# Fitting a nanobody to ribonuclease P protein subunit p14

A tryptophan sits on a helix of ribonuclease P protein subunit p14, its broad indole ring among a mix of hydrophobic and hydroxyl-bearing neighbours. This protein, from the cod-like fishes of the Gadoidei, is our target, and the binder is a 117-residue nanobody. Every structure and binding effect described here is computed rather than measured.

The target sequence, possibly one domain of the protein: MQPAIFERVVVKNSPVYQYMKVSLVLEHVQTKLTAVELKHLITTGLKSLYGEVGAAFPFDLLTFEEDTLTAVLRVYSRGLVRLWSSLTLLGFFQQQRCAFRVLQVSPYLLSLTGNSRDLTLD

The starting nanobody: QVQLQESGGGLVQAGGSLRLSCAASGSTSSIAGMGWYRQAPGKQRELVAVINSRGELQADSVKGRFTISRDNAKNTVYLQMDSLRPEDTAVYYCNAVGPGPGGKDYWGQGTQVTVSS

Computed backbone of the complex, before any changes:
Amino acid sequence: MQPAIFERVVVKNSPVYQYMKVSLVLEHVQTKLTAVELKHLITTGLKSLYGEVGAAFPFDLLTFEEDTLTAVLRVYSRGLVRLWSSLTLLGFFQQQRCAFRVLQVSPYLLSLTGNSRDLTLD
Amino acid sequence: QVQLQESGGGLVQAGGSLRLSCAASGSTSSIAGMGWYRQAPGKQRELVAVINSRGELQADSVKGRFTISRDNAKNTVYLQMDSLRPEDTAVYYCNAVGPGPGGKDYWGQGTQVTVSS
Repeated sequence: MQPAIFERVVVKNSPVYQYMKVSLVLEHVQTKLTAVELKHLITTGLKSLYGEVGAAFPFDLLTFEEDTLTAVLRVYSRGLVRLWSSLTLLGFFQQQRCAFRVLQVSPYLLSLTGNSRDLTLD
Repeated sequence: QVQLQESGGGLVQAGGSLRLSCAASGSTSSIAGMGWYRQAPGKQRELVAVINSRGELQADSVKGRFTISRDNAKNTVYLQMDSLRPEDTAVYYCNAVGPGPGGKDYWGQGTQVTVSS
């Protein structure tokens, strides 16, 4: 039961990720939003566009800065157009207008921050 | 069901331009967004640009050089590639995603772009 020497045994599932840096703009600038609420909002957008399968769409919230409402998301590369479409079509959070701005997309996480010191969280 | 057909690839010198087209046919009212991906030999497939009814985005590696646009009457998306570089050499794939339960990905067969120095 041995794989054949690494040659191409791993073809089955080598997920290719993309990273997306986004910010959320809210009509009421003093509204606070937690990482859990942000993930729920994104899931709501996916559900709105794709139904209950969209509600289960896999993505990761890797970082979230509550002061700037800026986040880094990770998603399978083939799902990026779907995630991006859901984000750009969202218009409301808790009865107030909102908009996501997708600032960058890259296959490499460190490209999104520009500087590893800026990635250092406490 | 949606079918995607890419065209416009080819060989071009560095600094030159190409325009790719992706025509969608079939159940096109079910398309929520479209994009271009590319895959160079030995590399992972990466996003190049996306477009939907609310806007568009180009990946950082092509910002300022590539422009995505669409013609809704023809269900066709275009990728205008200017200031091409040898590192833009890849197979370019059109992708479409549909709304609704399950959300479907549709892919074209790809078109080769080769940029020579």

Each candidate makes one or more replacements in the template, the best nanobody so far, and is compared with it. Numbering is sequential along each chain and follows no antibody scheme.

## 1. Asn52Glu

We begin with Asn52Glu, which is predicted to reduce binding. In the binder's CDR2 loop, Asn52 rests against the target's Trp84 and hydrogen-bonds to its Thr88. With glutamate, no reliable binding arrangement emerges. A longer, charged side chain probably suits this spot less well than a compact amide, and the template keeps asparagine.

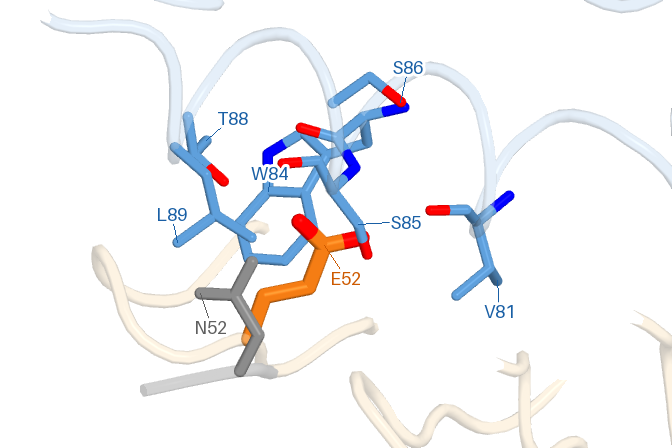
Asn52Glu laid onto the template's pose, with the old side chain gray, the new one orange, and target residues including Trp84 and Thr88 blue. Throughout, dashed lines are the polar contacts of just the one model drawn; the text follows the consensus of the predictions, so the two can differ.

## 2. Gly33Asp

Under Gly33Asp, interaction with the target is expected to be disfavoured. Gly33, in CDR1, only grazes the target's Val81 and Ser85, and the aspartate candidate cannot be placed with confidence. One plausible cost is stripping water from a carboxylate beside a hydrophobic valine. The template is unchanged.

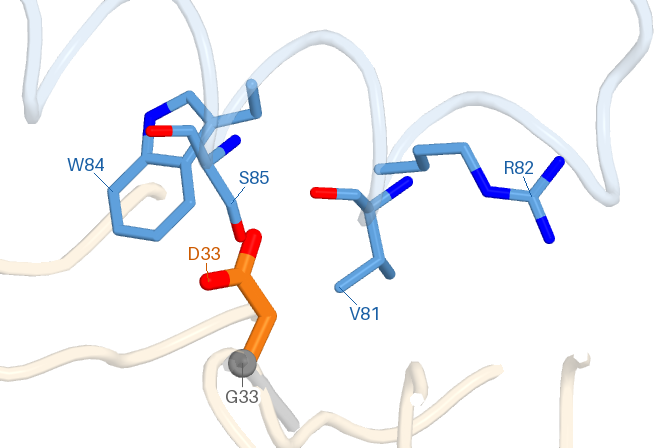
Gly33Asp laid onto the template's pose, beside target residues Val81, Arg82, Trp84 and Ser85.

## 3. Pro99Trp

Here is the call for Pro99Trp: predicted binding is down. Pro99, in CDR3, leans on the target's Leu49. Tryptophan offers more hydrophobic surface, but the modelled complex becomes uncertain, perhaps because the loop cannot accommodate so large a ring here. The replacement is dropped.

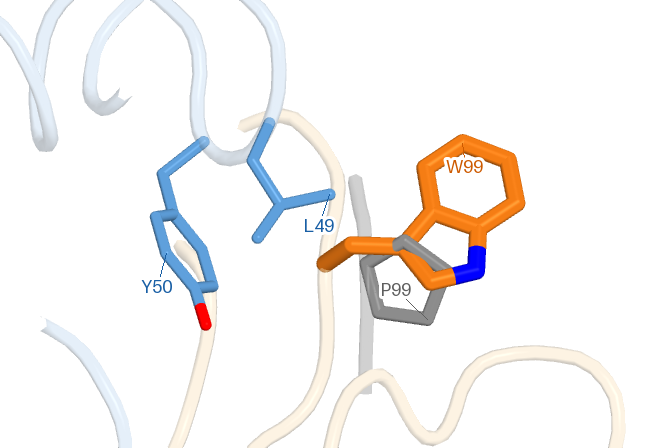
Pro99Trp with target residues Leu49 and Tyr50.

## 4. Ile51Pro and Leu57Lys

Here Ile51Pro and Leu57Lys are examined together, and computed binding is diminished. In CDR2, Ile51 hardly meets the target's Trp84, while Leu57 lies against its Val102 and Val105. The candidate has no dependable pose. Proline could distort the binder's backbone, and lysine brings charge to a hydrophobic patch, but the pairing hides which matters. Neither is kept.

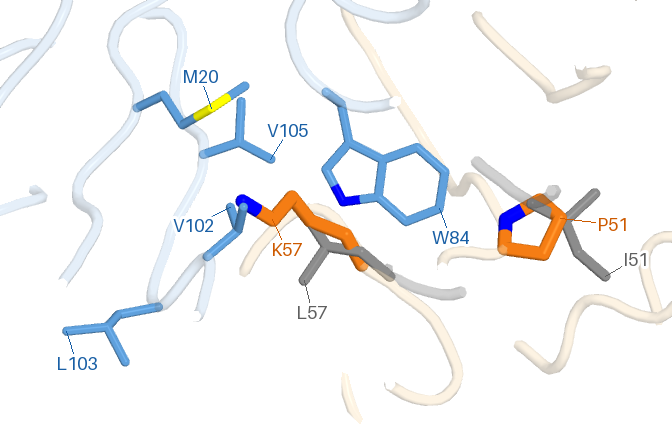
Ile51Pro and Leu57Lys laid onto the template's pose, near target residues Trp84, Val102 and Val105.

## 5. Gly100Glu

Next we look at Gly100Glu, and the prediction is reduced binding. Gly100, in CDR3, forms a hydrogen bond from its backbone to that of the target's Leu49. Glutamate could in principle make the same bond, but this candidate's placement is too uncertain to show what changes. Glycine stays.

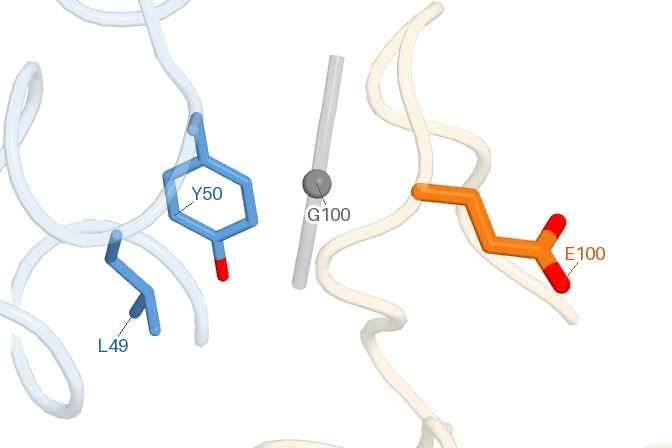
Gly100Glu with target residues Leu49 and Tyr50.

## 6. Gly55Ala and Pro99Ala

With Gly55Ala and Pro99Ala, interaction with the target is predicted to be favoured. Gly55, in CDR2, only brushes the target's Trp84, whereas alanine settles against both that ring and the target's Thr88. In CDR3, Ala99 retains proline's contact with the target's Leu49.

Elsewhere, the binder's Val97 gains contact with the target's Tyr50, while binder residues Tyr37 and Arg54 lose their packing against the target's Ser77 and Thr88, respectively. The added methyl at position 55 is an attractive explanation, but removing proline may also relax CDR3, and neither replacement is tested alone. Both enter the template.

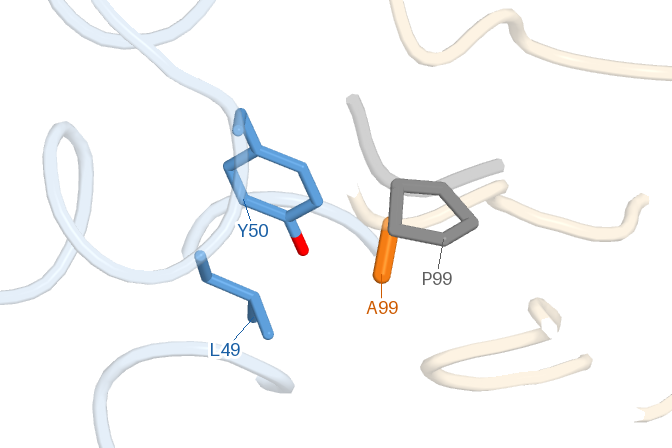
Pro99Ala with target residues Leu49 and Tyr50.

## 7. Leu57Met

The call for Leu57Met is that modelled binding is up. In the current template, Leu57 touches the target's Trp84 and Val105. Methionine holds those contacts and also reaches the target's Val102 and Gln104. Its unbranched, flexible chain seems to follow this surface better while remaining hydrophobic.

The binder's framework adjusts too: Tyr37 meets the target's Ser77 and Arg78, and the Leu47 backbone hydrogen-bonds to the target's Gln18. The binder's Val97 loses the target's Tyr50. Met57 is carried forward.

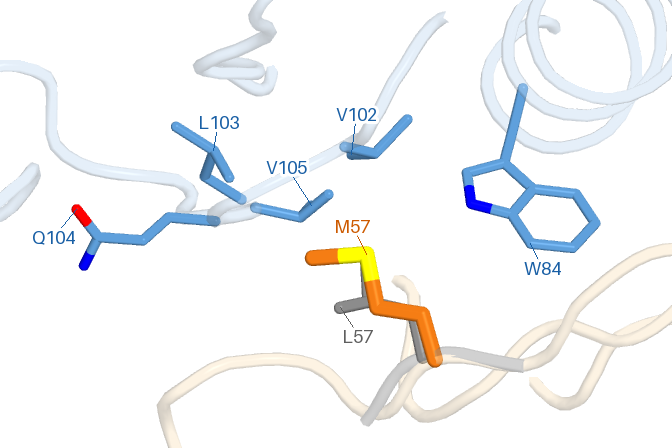
Leu57Met among target residues Trp84, Val102, Gln104 and Val105.

## 8. Gly100Trp

Here Gly100Trp is examined, and predicted binding is essentially unaffected. The backbone bond to the target's Leu49 survives, and the indole lies against its Tyr50 and Gly51. The binder's Ala32 also picks up the target's Leu49, but its Gly103 loses a backbone hydrogen bond to the target's Arg82.

Gains and losses may cancel, and the template keeps glycine. Since tryptophan is tolerated, glutamate's earlier setback more likely reflects charge than size.

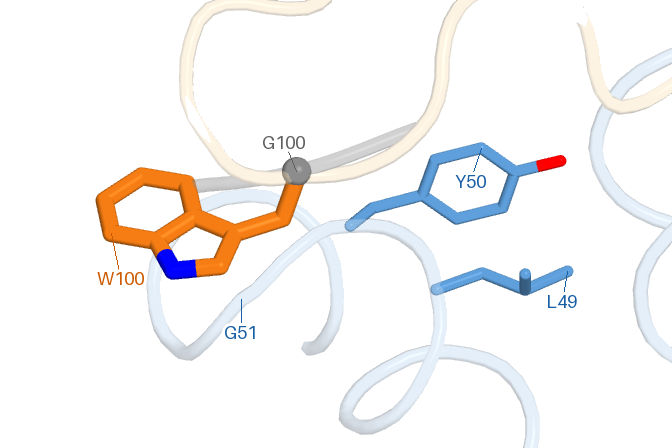
Gly100Trp with target residues Leu49, Tyr50 and Gly51.

## 9. Arg54Tyr

We turn to Arg54Tyr, which is predicted to reduce binding sharply. Arg54, in CDR2, lies along the target's Leu89, and tyrosine leaves the nanobody without a convincing pose. Arginine can offer a flexible hydrocarbon stem while keeping its charge in water, which a rigid ring may fail to imitate. That contact alone hardly explains so large a drop. Arginine stays.

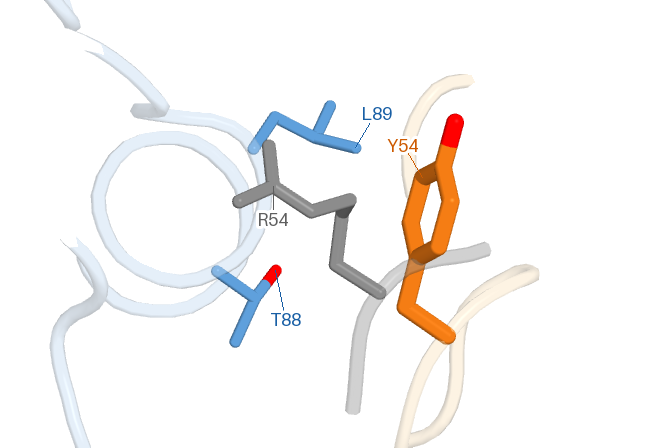
Arg54Tyr with target residues Thr88 and Leu89.

## 10. Asn95Leu

Under Asn95Leu, the modelled interaction is disfavoured. At the base of CDR3, Asn95 scarcely reaches the target's Val81, and leucine closes that gap. Binder residues Asn52, Val97 and Ala99 also gain contacts, with the target's Leu89, Tyr50 and Leu49 respectively.

However, the binder's Tyr37 loses its hydrogen bond to the target's Ser77 backbone, along with its packing against that residue and neighbouring Arg78. These losses may contribute, though the contacts do not settle the cause. Extra hydrophobic contact is no guarantee of improvement, and Asn95 remains.

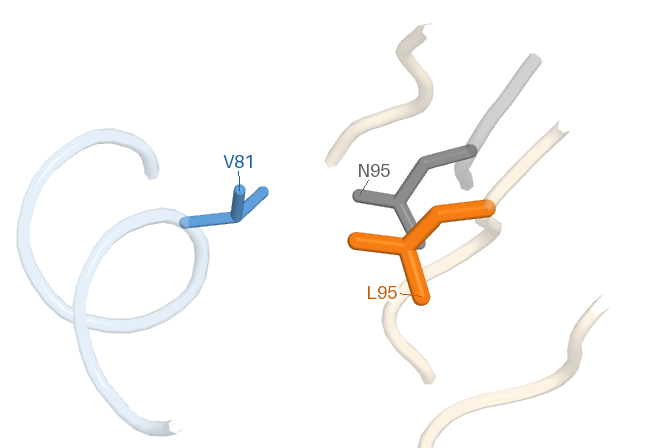
Asn95Leu beside target residue Val81.

## 11. Gly33Val

For Gly33Val, the call is that predicted binding is up. Where glycine made only glancing contact, valine nestles against the target's Val81, Trp84 and Ser85. It appears to fill a gap along the helix without the charge that aspartate brought.

The binder's Ala32 gains the target's Leu49 and Tyr50, and its Leu47 gains the target's Val81. The binder's Tyr37 gives up the same contacts as in the previous candidate, so losing them need not spoil a design. Val33 joins the template.

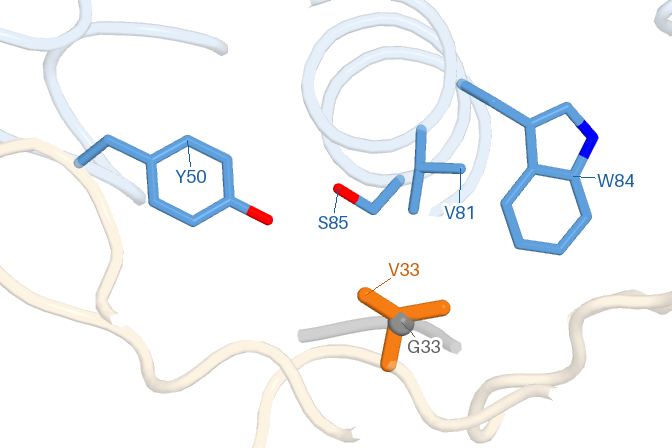
Gly33Val among target residues Tyr50, Val81, Trp84 and Ser85.

## 12. Val33Ile

Here Val33Ile is examined, and expected binding is diminished. Isoleucine still touches the target's Val81 and Ser85 but loses its Trp84. The binder's Ala32 parts from the target's Leu49 and Tyr50, and its Asn52 from the target's Leu89.

New hydrogen bonds, from binder Asn52 to target Ser85 and binder Asp60 to target Gln104, apparently do not compensate. One extra carbon may overfill the space and nudge the neighbours away. Valine stays.

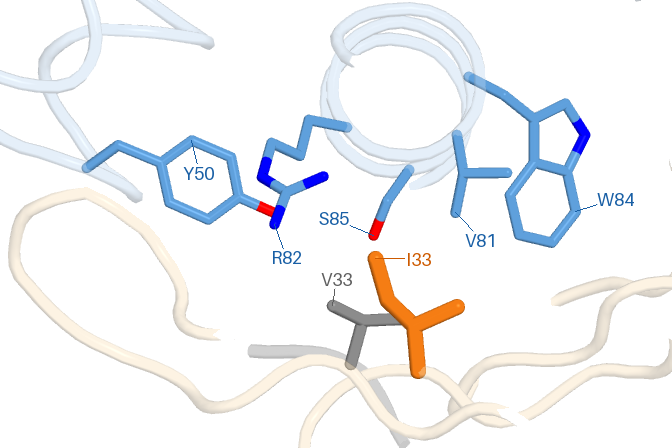
Val33Ile with target residues including Val81, Trp84 and Ser85.

## 13. Asn52Asp and Gly103Asp

Now we look at Asn52Asp with Gly103Asp, and the prediction is greatly reduced binding. The template's Asn52 touches the target's Trp84 and Leu89 and hydrogen-bonds to its Thr88. In CDR3, the Gly103 backbone bonds to the target's Arg82.

No trustworthy complex emerges for the pair. Aspartate lacks asparagine's hydrogen-bond-donating amide, and replacing glycine may restrict the CDR3 backbone. Either or both could be responsible, and neither is kept.

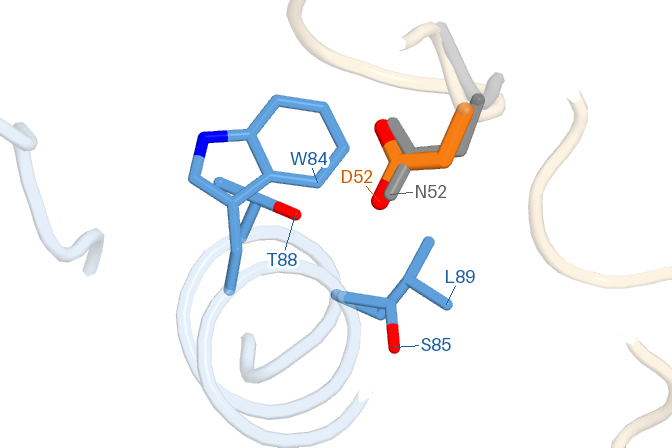
Asn52Asp laid onto the template's pose, near target residues Trp84, Thr88 and Leu89.

## 14. Glu56Ser

With Glu56Ser, interaction with the target is expected to be about the same. Glutamate and serine alike only skim the target's Trp84, which suggests that this CDR2 side chain contributes little despite its closely engaged neighbours. The template retains Glu56.

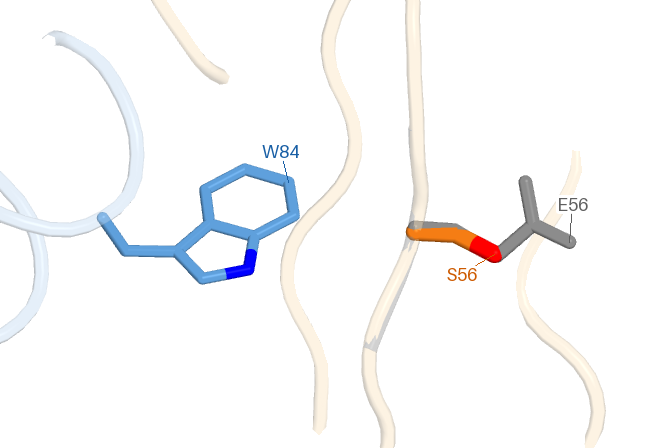
Glu56Ser beside target residue Trp84.

## 15. Glu56Thr and Gly98Leu

Here is the call for Glu56Thr and Gly98Leu: computed binding is flat. Binder position 56 stays at the fringe of the target's Trp84, and position 98, in CDR3, at the fringe of its Tyr50. The binder's Ala32 loses contact with that tyrosine, and its Gly102 loses a backbone hydrogen bond to the target's Arg82, with no clear net cost. Neither new side chain finds a close partner, and neither is adopted.

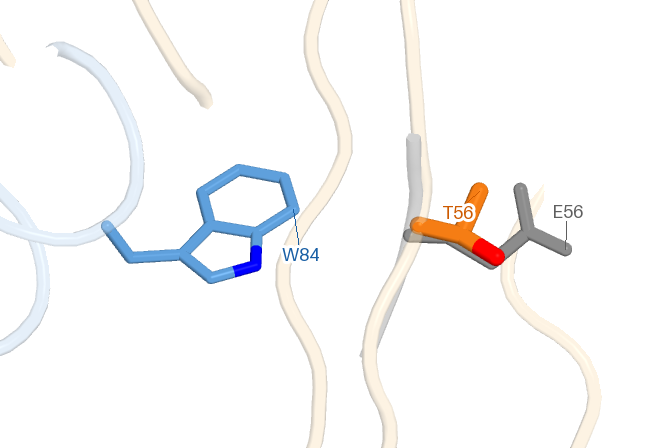
Glu56Thr beside target residue Trp84.

## 16. Ser53Trp

Here Ser53Trp is examined, and modelled binding is largely unaffected. Ser53, in CDR2, just reaches the target's Leu89, whereas tryptophan rests against it. The added contact brings no evident benefit, perhaps because much of the ring remains exposed. Serine stays.

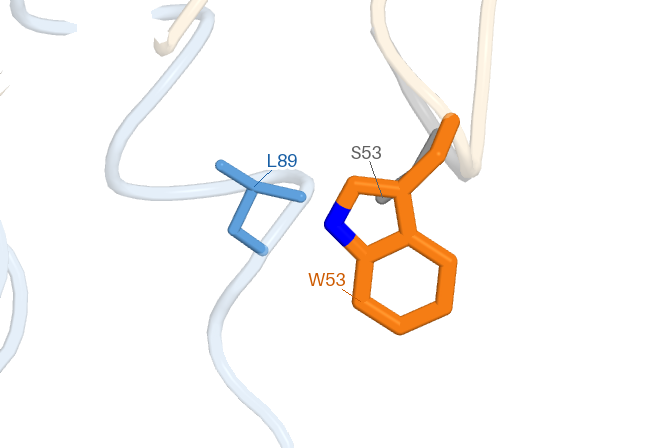
Ser53Trp beside target residue Leu89.

## The resulting design

The best design overall is candidate 11, which carries Gly33Val, Gly55Ala, Leu57Met and Pro99Ala. It is predicted to be a far better binder than the starting nanobody, and its interface is modelled with confidence.

Its sequence: QVQLQESGGGLVQAGGSLRLSCAASGSTSSIAVMGWYRQAPGKQRELVAVINSRAEMQADSVKGRFTISRDNAKNTVYLQMDSLRPEDTAVYYCNAVGAGPGGKDYWGQGTQVTVSS

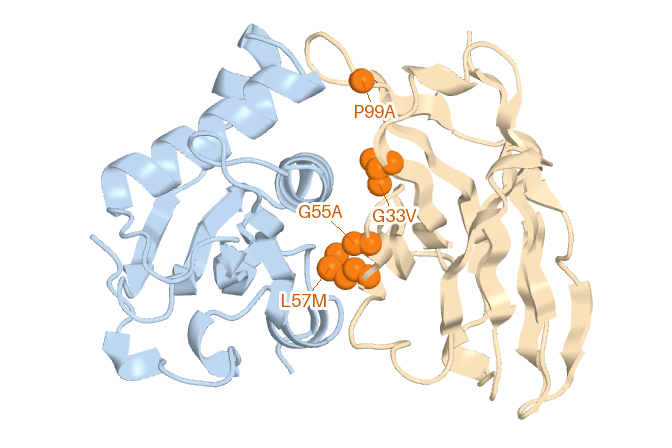
The whole final complex, with the target pale blue, the binder pale orange, and the side chains from Gly33Val, Gly55Ala, Leu57Met and Pro99Ala as orange spheres.

## What this target wants

The predictions favour modest, uncharged side chains around the target's Trp84. The binder's Val33, Val50, Asn52, Ala55 and Met57 all meet this residue. Valine suits position 33 best of those tried, and methionine improves on leucine at 57. Alanines at 55 and 99 are supported only as a pair. Keep the binder's Asn52, whose amide bonds to the target's Thr88, and its Arg54 beside the target's Leu89.

CDR3 holds a neighbouring patch largely through its backbone. Its Gly100, Gly102 and Gly103 supply hydrogen bonds to the target's Leu49, Tyr50 and Arg82. The binder's Ala32 and Val97 add packing there, and its Asp105 forms a salt bridge with that arginine.

The predictions argue against new acidic side chains at binder positions 33, 52 and 100, tyrosine at 54, leucine at 95 and tryptophan at 99. Tryptophan at 53 or 100 is tolerated without gain, and position 56 appears permissive. Above all, they favour a close fit against the helix bearing the target's Val81 and Trp84, with side chains just large enough to fill the space.